# A nanobody against PqqD, one variant at a time

The surface that our nanobody covered had two parts: an exposed strand, and neighbouring helices that mixed hydrophobic side chains with charged ones. It belongs to coenzyme PQQ synthesis protein D (PqqD) from Salinibacter.

The target sequence: METTMIDESSVVVAADHQTSTEVDGESVILDLEEGVYYGLNPMGARIWSKIQEPTAVEEITGAITAEYDVSAERCREDVLSLLRDLKENELIEIAE

The starting nanobody: EVQLVESGGGLVQAGGSLRLSCVASGITDEYPTLAWYRQPPGNERDWVATISKLMTGYADSVKGRFTVSRDNAKNTLYLQMNSLEPEDTATYYCWDYKHDIWGQGTLVTVSS

The predicted pose of the binder on its target:
Amino acid sequence: METTMIDESSVVVAADHQTSTEVDGESVILDLEEGVYYGLNPMGARIWSKIQEPTAVEEITGAITAEYDVSAERCREDVLSLLRDLKENELIEIAE
Amino acid sequence: EVQLVESGGGLVQAGGSLRLSCVASGITDEYPTLAWYRQPPGNERDWVATISKLMTGYADSVKGRFTVSRDNAKNTLYLQMNSLEPEDTATYYCWDYKHDIWGQGTLVTVSS
Repeated sequence: METTMIDESSVVVAADHQTSTEVDGESVILDLEEGVYYGLNPMGARIWSKIQEPTAVEEITGAITAEYDVSAERCREDVLSLLRDLKENELIEIAE
Repeated sequence: EVQLVESGGGLVQAGGSLRLSCVASGITDEYPTLAWYRQPPGNERDWVATISKLMTGYADSVKGRFTVSRDNAKNTLYLQMNSLEPEDTATYYCWDYKHDIWGQGTLVTVSS
């Protein structure tokens, strides 16, 4: 039974049962199995774009910090929070 | 103590709009994950929409018609409901994911 929480060492990737598109810097994700849709604001969309292939959380935070003028601490907190939300909604998987 | 108080419900004709509010108090998180649920008469409580810091989610039955948003300065969660249909009639509840706390609900009645 897996009880692992997502942290900076985790490797994550978007789940197969979704499709997404970007409109004006924001993303819309459709869960193809449940029919539920999600919106991501511009920063969320950038994070989402980086996990379409297996990517370590620390690589995500590094890329977002380089693209946005935000502190590394705030960036890490935002990235982890979003990834946990996505995982709870089964939109990402943790790769081993 | 965490408390959630909903308001904005009422009677509206089909095709109309309403905006619900949920005022949250006692929540220390800067961007809490909050949700709207609704309970139609005689039925169970159904998920409507969720908002977190970077993401929103919507049930298929309300997509394109309902928009969730928040005003952190006022600790308030909103649900903008457009193109209302009689099947949207329900008591709408605000829910705090982290603390598992519900508001008392606000009744929305959509007449044909």

Numbering runs sequentially along each chain and follows no antibody scheme. Every structure and every change in binding came from computation, and none from measurement. Each variant was built from the best design so far, which we will call the reference.

## 1. G57->N

We began in the binder's CDR2 loop, where G57 only grazed the target's Y37 and Y38. With G57->N installed, the nanobody was predicted to be an inferior binder. No reliable pose emerged, so we could only suspect that asparagine fitted poorly against the strand.

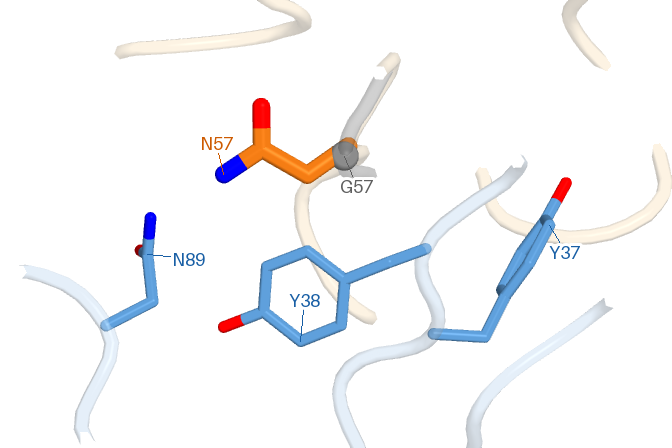
G57->N near target Y37, Y38 and N89, with the old side chain gray, the new one orange and target residues blue. Here and below, any dashes link polar atoms that lie close in one sampled model; the discussion ignores those that don't recur across predictions.

## 2. M55->G

The binder's M55 lay against target Y38, L40, L82, D85 and L86, spanning strand and helix. With M55->G, the predicted affinity fell. The variant could not be placed confidently; removing the side chain probably left a largely hydrophobic patch unfilled.

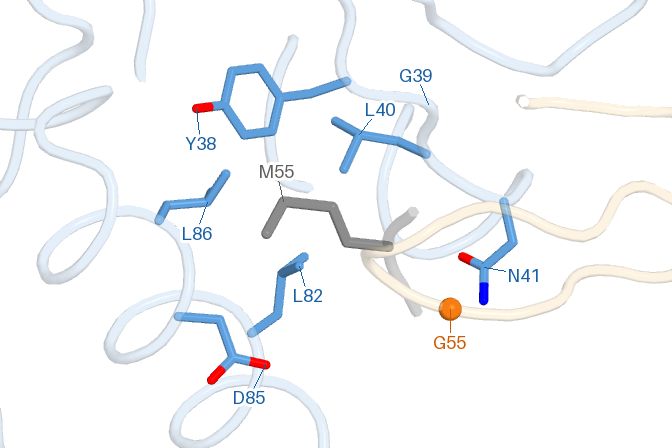
M55->G among target Y38, L40, L82, D85 and L86.

## 3. L54->Y

Next door, L54 made a backbone hydrogen bond with target N41 and packed against G44, D78 and L82. The L54->Y variant was the weaker binder in the prediction. Its pose was uncertain, and a rigid ring may have been too bulky between these helices.

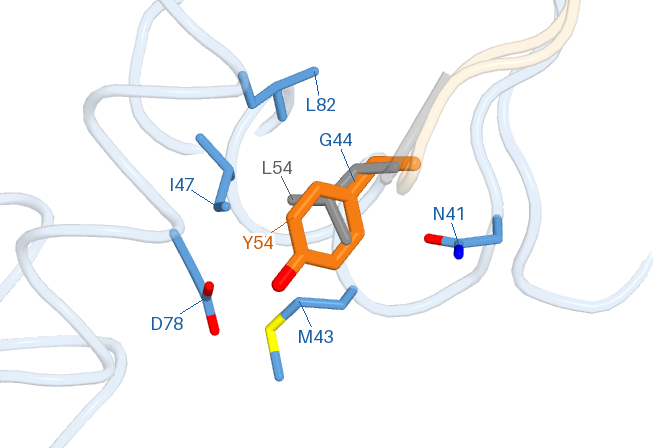
L54->Y near target N41, G44, D78 and L82.

## 4. L54->M

The same leucine, wedged by target G44, D78 and L82, now became methionine. The L54->M variant was predicted to bind better and became the reference. Methionine kept the earlier contacts and added packing against target N41 and M43, perhaps because a flexible, unbranched chain followed the surface more closely.

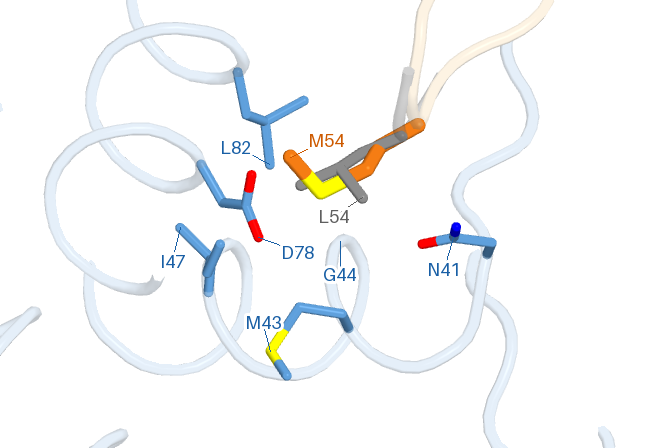
L54->M near target N41, M43, G44, D78 and L82.

## 5. M54->Y and M55->L

Together, these methionines covered target residues from Y38 and M43 across to L82 and L86. With M54->Y and M55->L installed, the modelled binder was far inferior and had no dependable pose. Tyrosine had already fared badly at 54, so we could not judge the leucine separately.

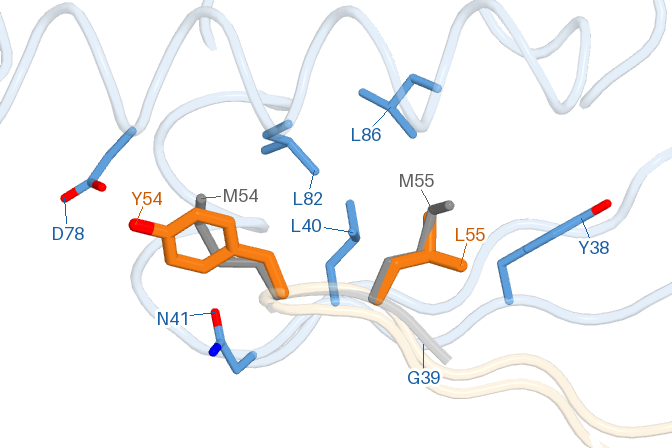
M54->Y and M55->L near target Y38, L40, N41, L82 and L86.

## 6. Y58->W

The binder's Y58 formed a backbone hydrogen bond with target Y37. With Y58->W, the computed affinity stayed about where it was, and we kept the reference. Tryptophan preserved the bond and packed against target Y37, Y38 and G39, but that extra contact apparently added little.

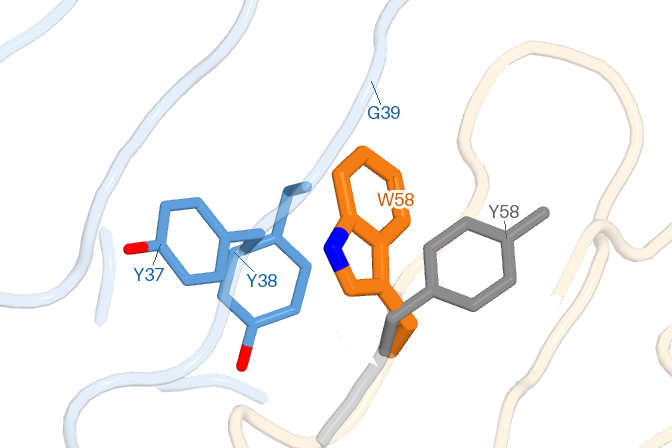
Y58->W beside target Y37, Y38 and G39.

## 7. Y97->F

Over in CDR3, Y97 rested against target E88 and hydrogen-bonded to it. The Y97->F variant was predicted to be the weaker binder. Phenylalanine hardly reached E88, suggesting that the missing hydroxyl had tied this position to the carboxylate.

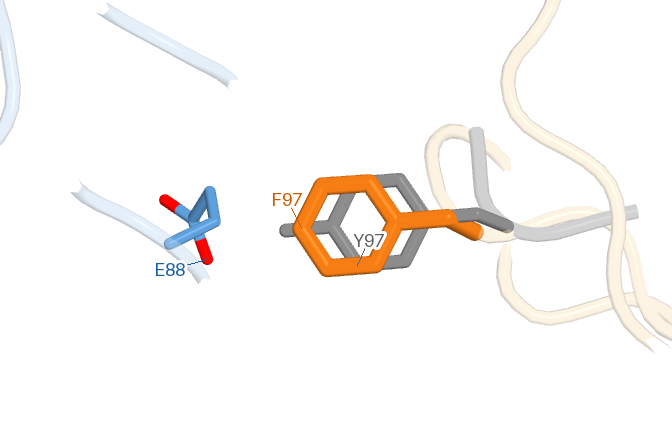
Y97->F beside target E88.

## 8. Y58->P

Back at Y58, the contact was the backbone bond to target Y37. The Y58->P variant was computed to bind worse than the reference. Proline packed against target V36 and Y38 but, having no amide hydrogen, lost that bond, which was the likely cost. The binder's framework residues W47 and K63 also let go of the strand, and new contacts from K53, M54 and M55 did not compensate.

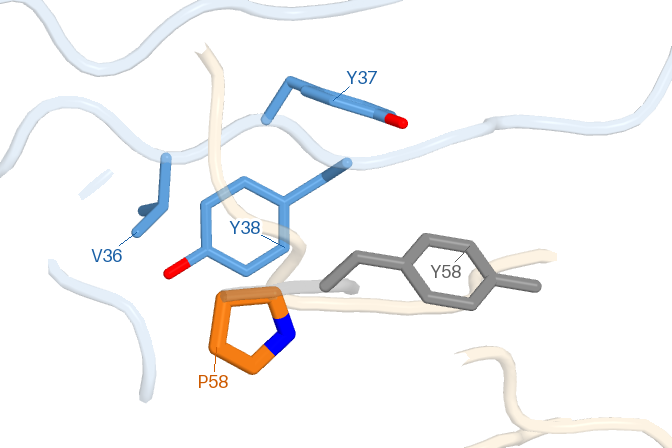
Y58->P beside target V36, Y37 and Y38.

## 9. T56->P

The binder's T56 paired through its backbone with target G39. With T56->P installed, the design was expected to be a far inferior binder. It had no convincing pose; proline probably disrupted the pairing, since it cannot donate a backbone hydrogen bond and restricts the chain's shape.

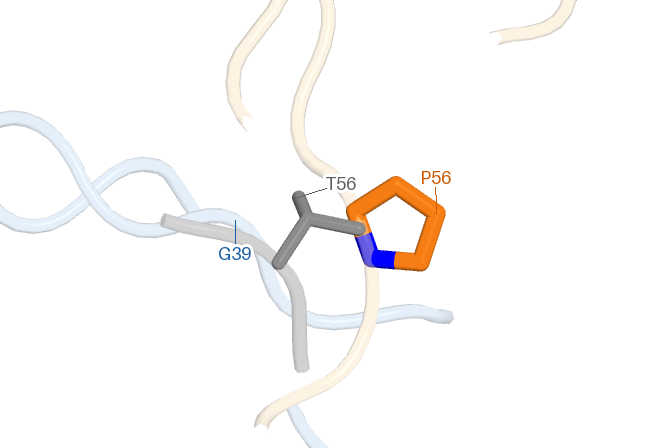
T56->P beside target G39.

## 10. Y97->R

We returned to Y97 and its hydrogen bond to target E88. With Y97->R, the predicted affinity rose, and this became the reference. Arginine formed salt bridges with both D85 and E88 of the target. A long, positive side chain seemed to suit this acidic helix face better than a neutral hydroxyl.

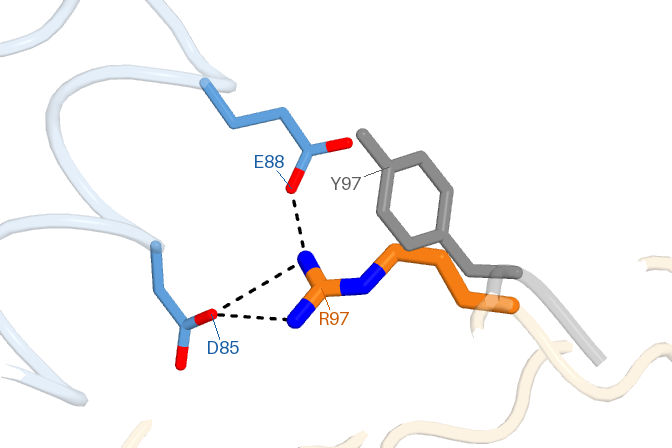
Y97->R near target D85 and E88.

## 11. M54->L

M54 was touching target N41, M43, G44, D78 and L82. The M54->L variant, restoring the original residue, was the weaker binder in the model. This agreed with the earlier comparison, but leucine now touched all the same residues, so the contacts did not explain the difference.

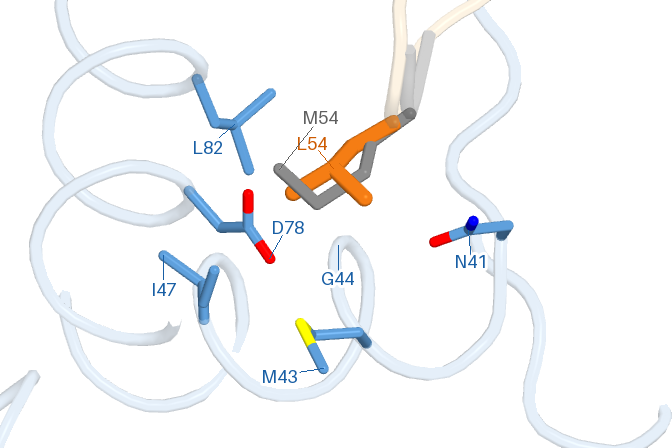
M54->L near target N41, M43, G44, D78 and L82.

## 12. G57->S and Y58->F

G57 brushed target Y37 and Y38, while Y58 held the backbone bond to Y37. The variant with G57->S and Y58->F was predicted to bind better, and we carried both forward. Serine packed against target Y38, and phenylalanine kept the backbone bond. A small side chain may have filled a gap, though neither replacement could be credited alone.

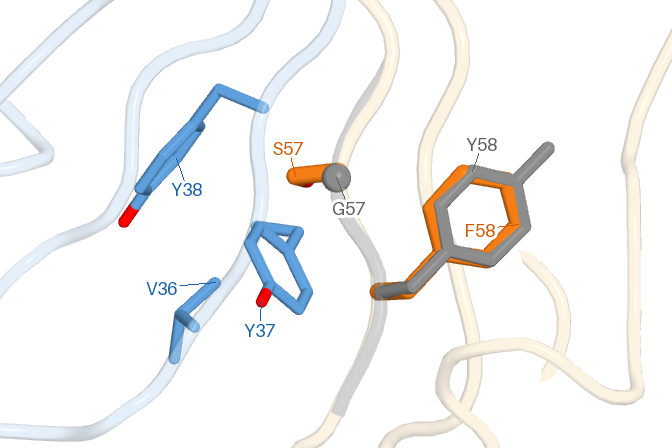
G57->S and Y58->F beside target V36, Y37 and Y38.

## 13. S57->R

The new S57 sat against target Y38. With S57->R installed, the design was an inferior binder by prediction. Arginine still touched Y38 but found no salt bridge, so its bulk and charge may have been a burden with no return.

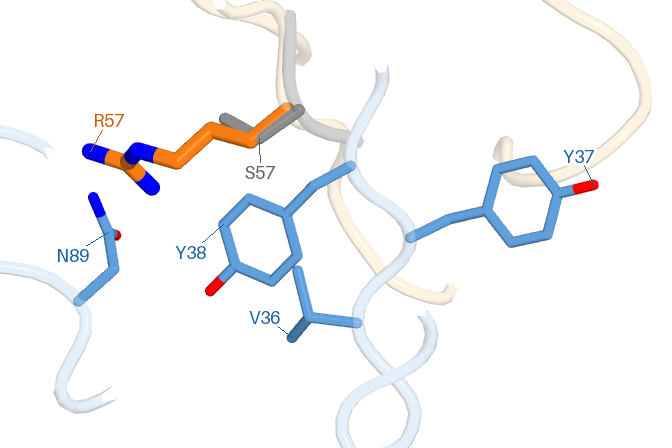
S57->R near target Y37, Y38 and N89.

## 14. K53->N and S57->G

The binder's K53 formed a salt bridge with target D78, despite the like charge of target R74 nearby, and S57 touched target Y38. With K53->N and S57->G, the modelled affinity fell. Asparagine offered D78 only a hydrogen bond, and glycine barely met the strand. Either loss could have been responsible.

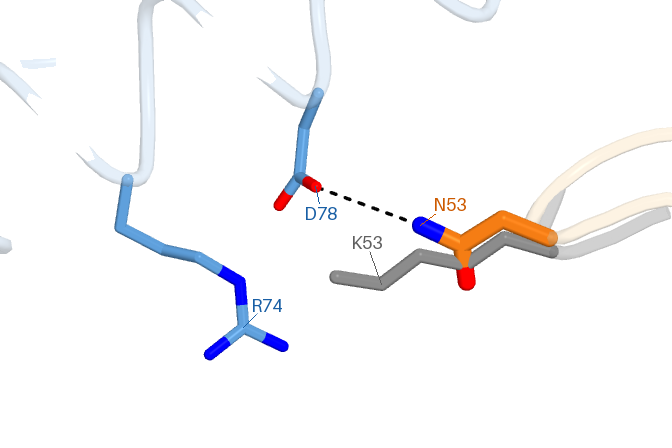
K53->N near target R74 and D78.

## 15. M54->V and S57->N

M54 lay between the target's helices, against M43 and L82, and S57 lay on target Y38. The variant with M54->V and S57->N was predicted to be much the weaker binder, with no trustworthy pose. Valine may have been too short, but asparagine at 57 had already been unfavorable alone.

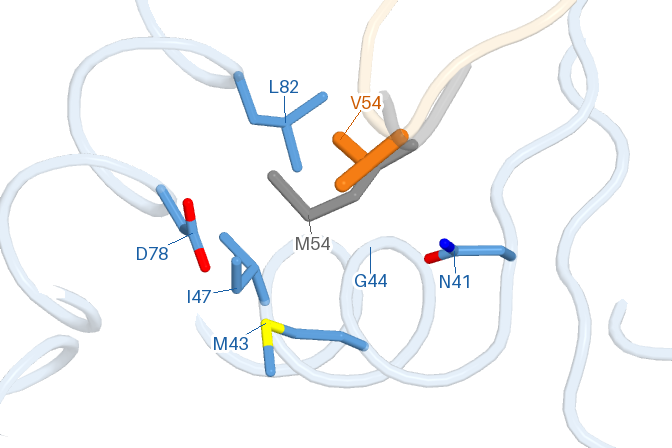
M54->V near target N41, M43, D78 and L82.

## 16. S57->I and R97->E

Here S57 touched target Y38, and R97 bridged target D85 and E88. The variant with S57->I and R97->E was computed to bind worse than the reference. Isoleucine kept the Y38 contact, glutamate made no lasting contact, and the binder's W47 left target V36. Repulsion between acids was plausible, although the isoleucine might also have contributed.

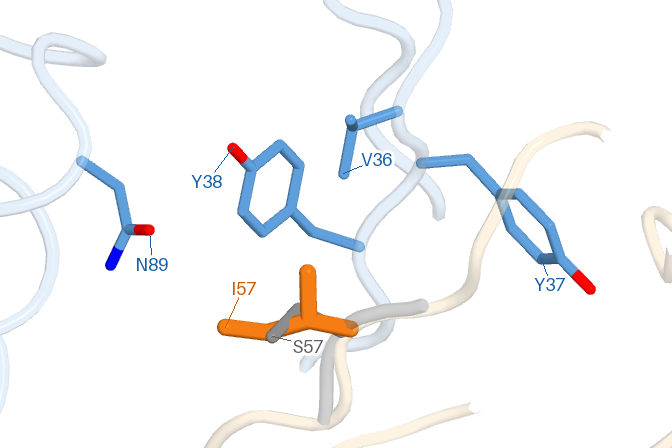
S57->I near target V36, Y37 and Y38.

## 17. M55->H and R97->Y

M55 packed against target Y38, L40, L82 and D85, while R97 held its two salt bridges. With M55->H and R97->Y installed, the predicted binder was far inferior and could not be positioned reliably. The pair gave up a favorable charge and brought a polar ring to a hydrophobic patch, and both may have mattered.

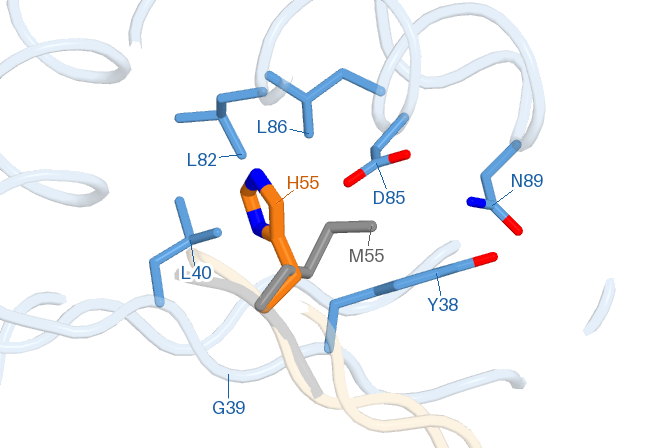
M55->H, laid onto the earlier design's pose, near target Y38, L40, L82 and D85.

## 18. M55->T

This time M55, with those same four target neighbours, was replaced alone. With M55->T, the computed affinity fell steeply. Threonine retained only target L40. Like glycine, it was presumably too short to reach from strand to helix.

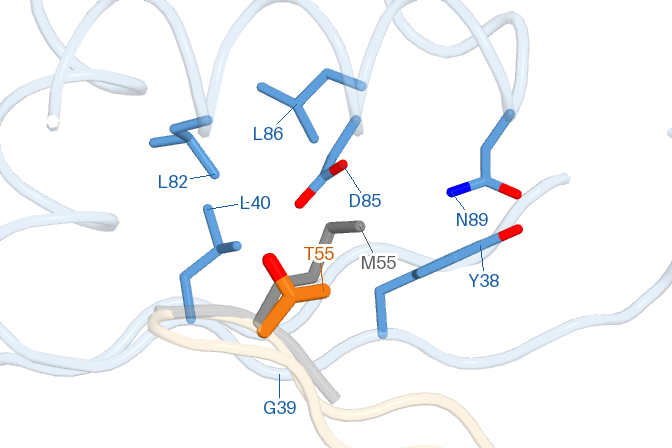
M55->T among target Y38, L40, L82 and D85.

## 19. S52->H

The binder's S52, also in CDR2, hydrogen-bonded to target D85. The S52->H variant was predicted to be much the stronger binder and became the reference. Histidine kept a hydrogen bond to D85 and also packed against it. Elsewhere, the binder's K53 no longer sat close to target R74, and M54 lost contact with target G44. Fuller coverage of D85 and less charge repulsion may both have helped.

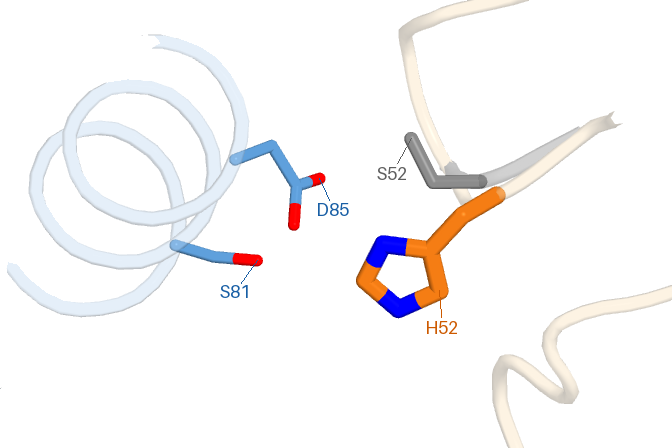
S52->H near target S81 and D85.

## What this target wants

That last variant was the best overall. It carried S52->H, L54->M, G57->S, Y58->F and Y97->R, had a confidently modelled interface, and was predicted to bind far better than the starting nanobody.

The final sequence: EVQLVESGGGLVQAGGSLRLSCVASGITDEYPTLAWYRQPPGNERDWVATIHKMMTSFADSVKGRFTVSRDNAKNTLYLQMNSLEPEDTATYYCWDRKHDIWGQGTLVTVSS

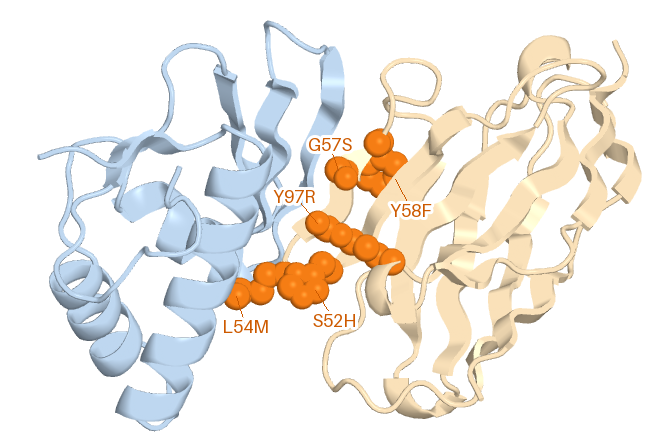
The whole final complex, with the target pale blue, the binder pale orange and side chains that differ from the start as orange spheres.

The predictions favored an interface carried by CDR2, with binder positions 54, 56 and 58 making backbone hydrogen bonds to target N41, G39 and Y37. Any of three aromatic residues could keep the bond at 58. Long, flexible methionines were preferred at 54 and 55, covering the patch around target M43, L82, L40 and Y38. At 57, a small serine did well when paired with F58.

Along the target's acidic helix, the predictions favored hydrogen-bond donors and positive charge: histidine at 52 for D85, arginine at 97 for E88, and probably lysine at 53 for D78. The binder's E30 and Y31 engaged target R74, and its W47 and K63 rested on the strand, though none of these four was varied.

The predictions argued against proline at 56 or 58, tyrosine at 54, short side chains at 55, asparagine or arginine at 57, and a residue at 97 unable to donate a hydrogen bond to the target's acids.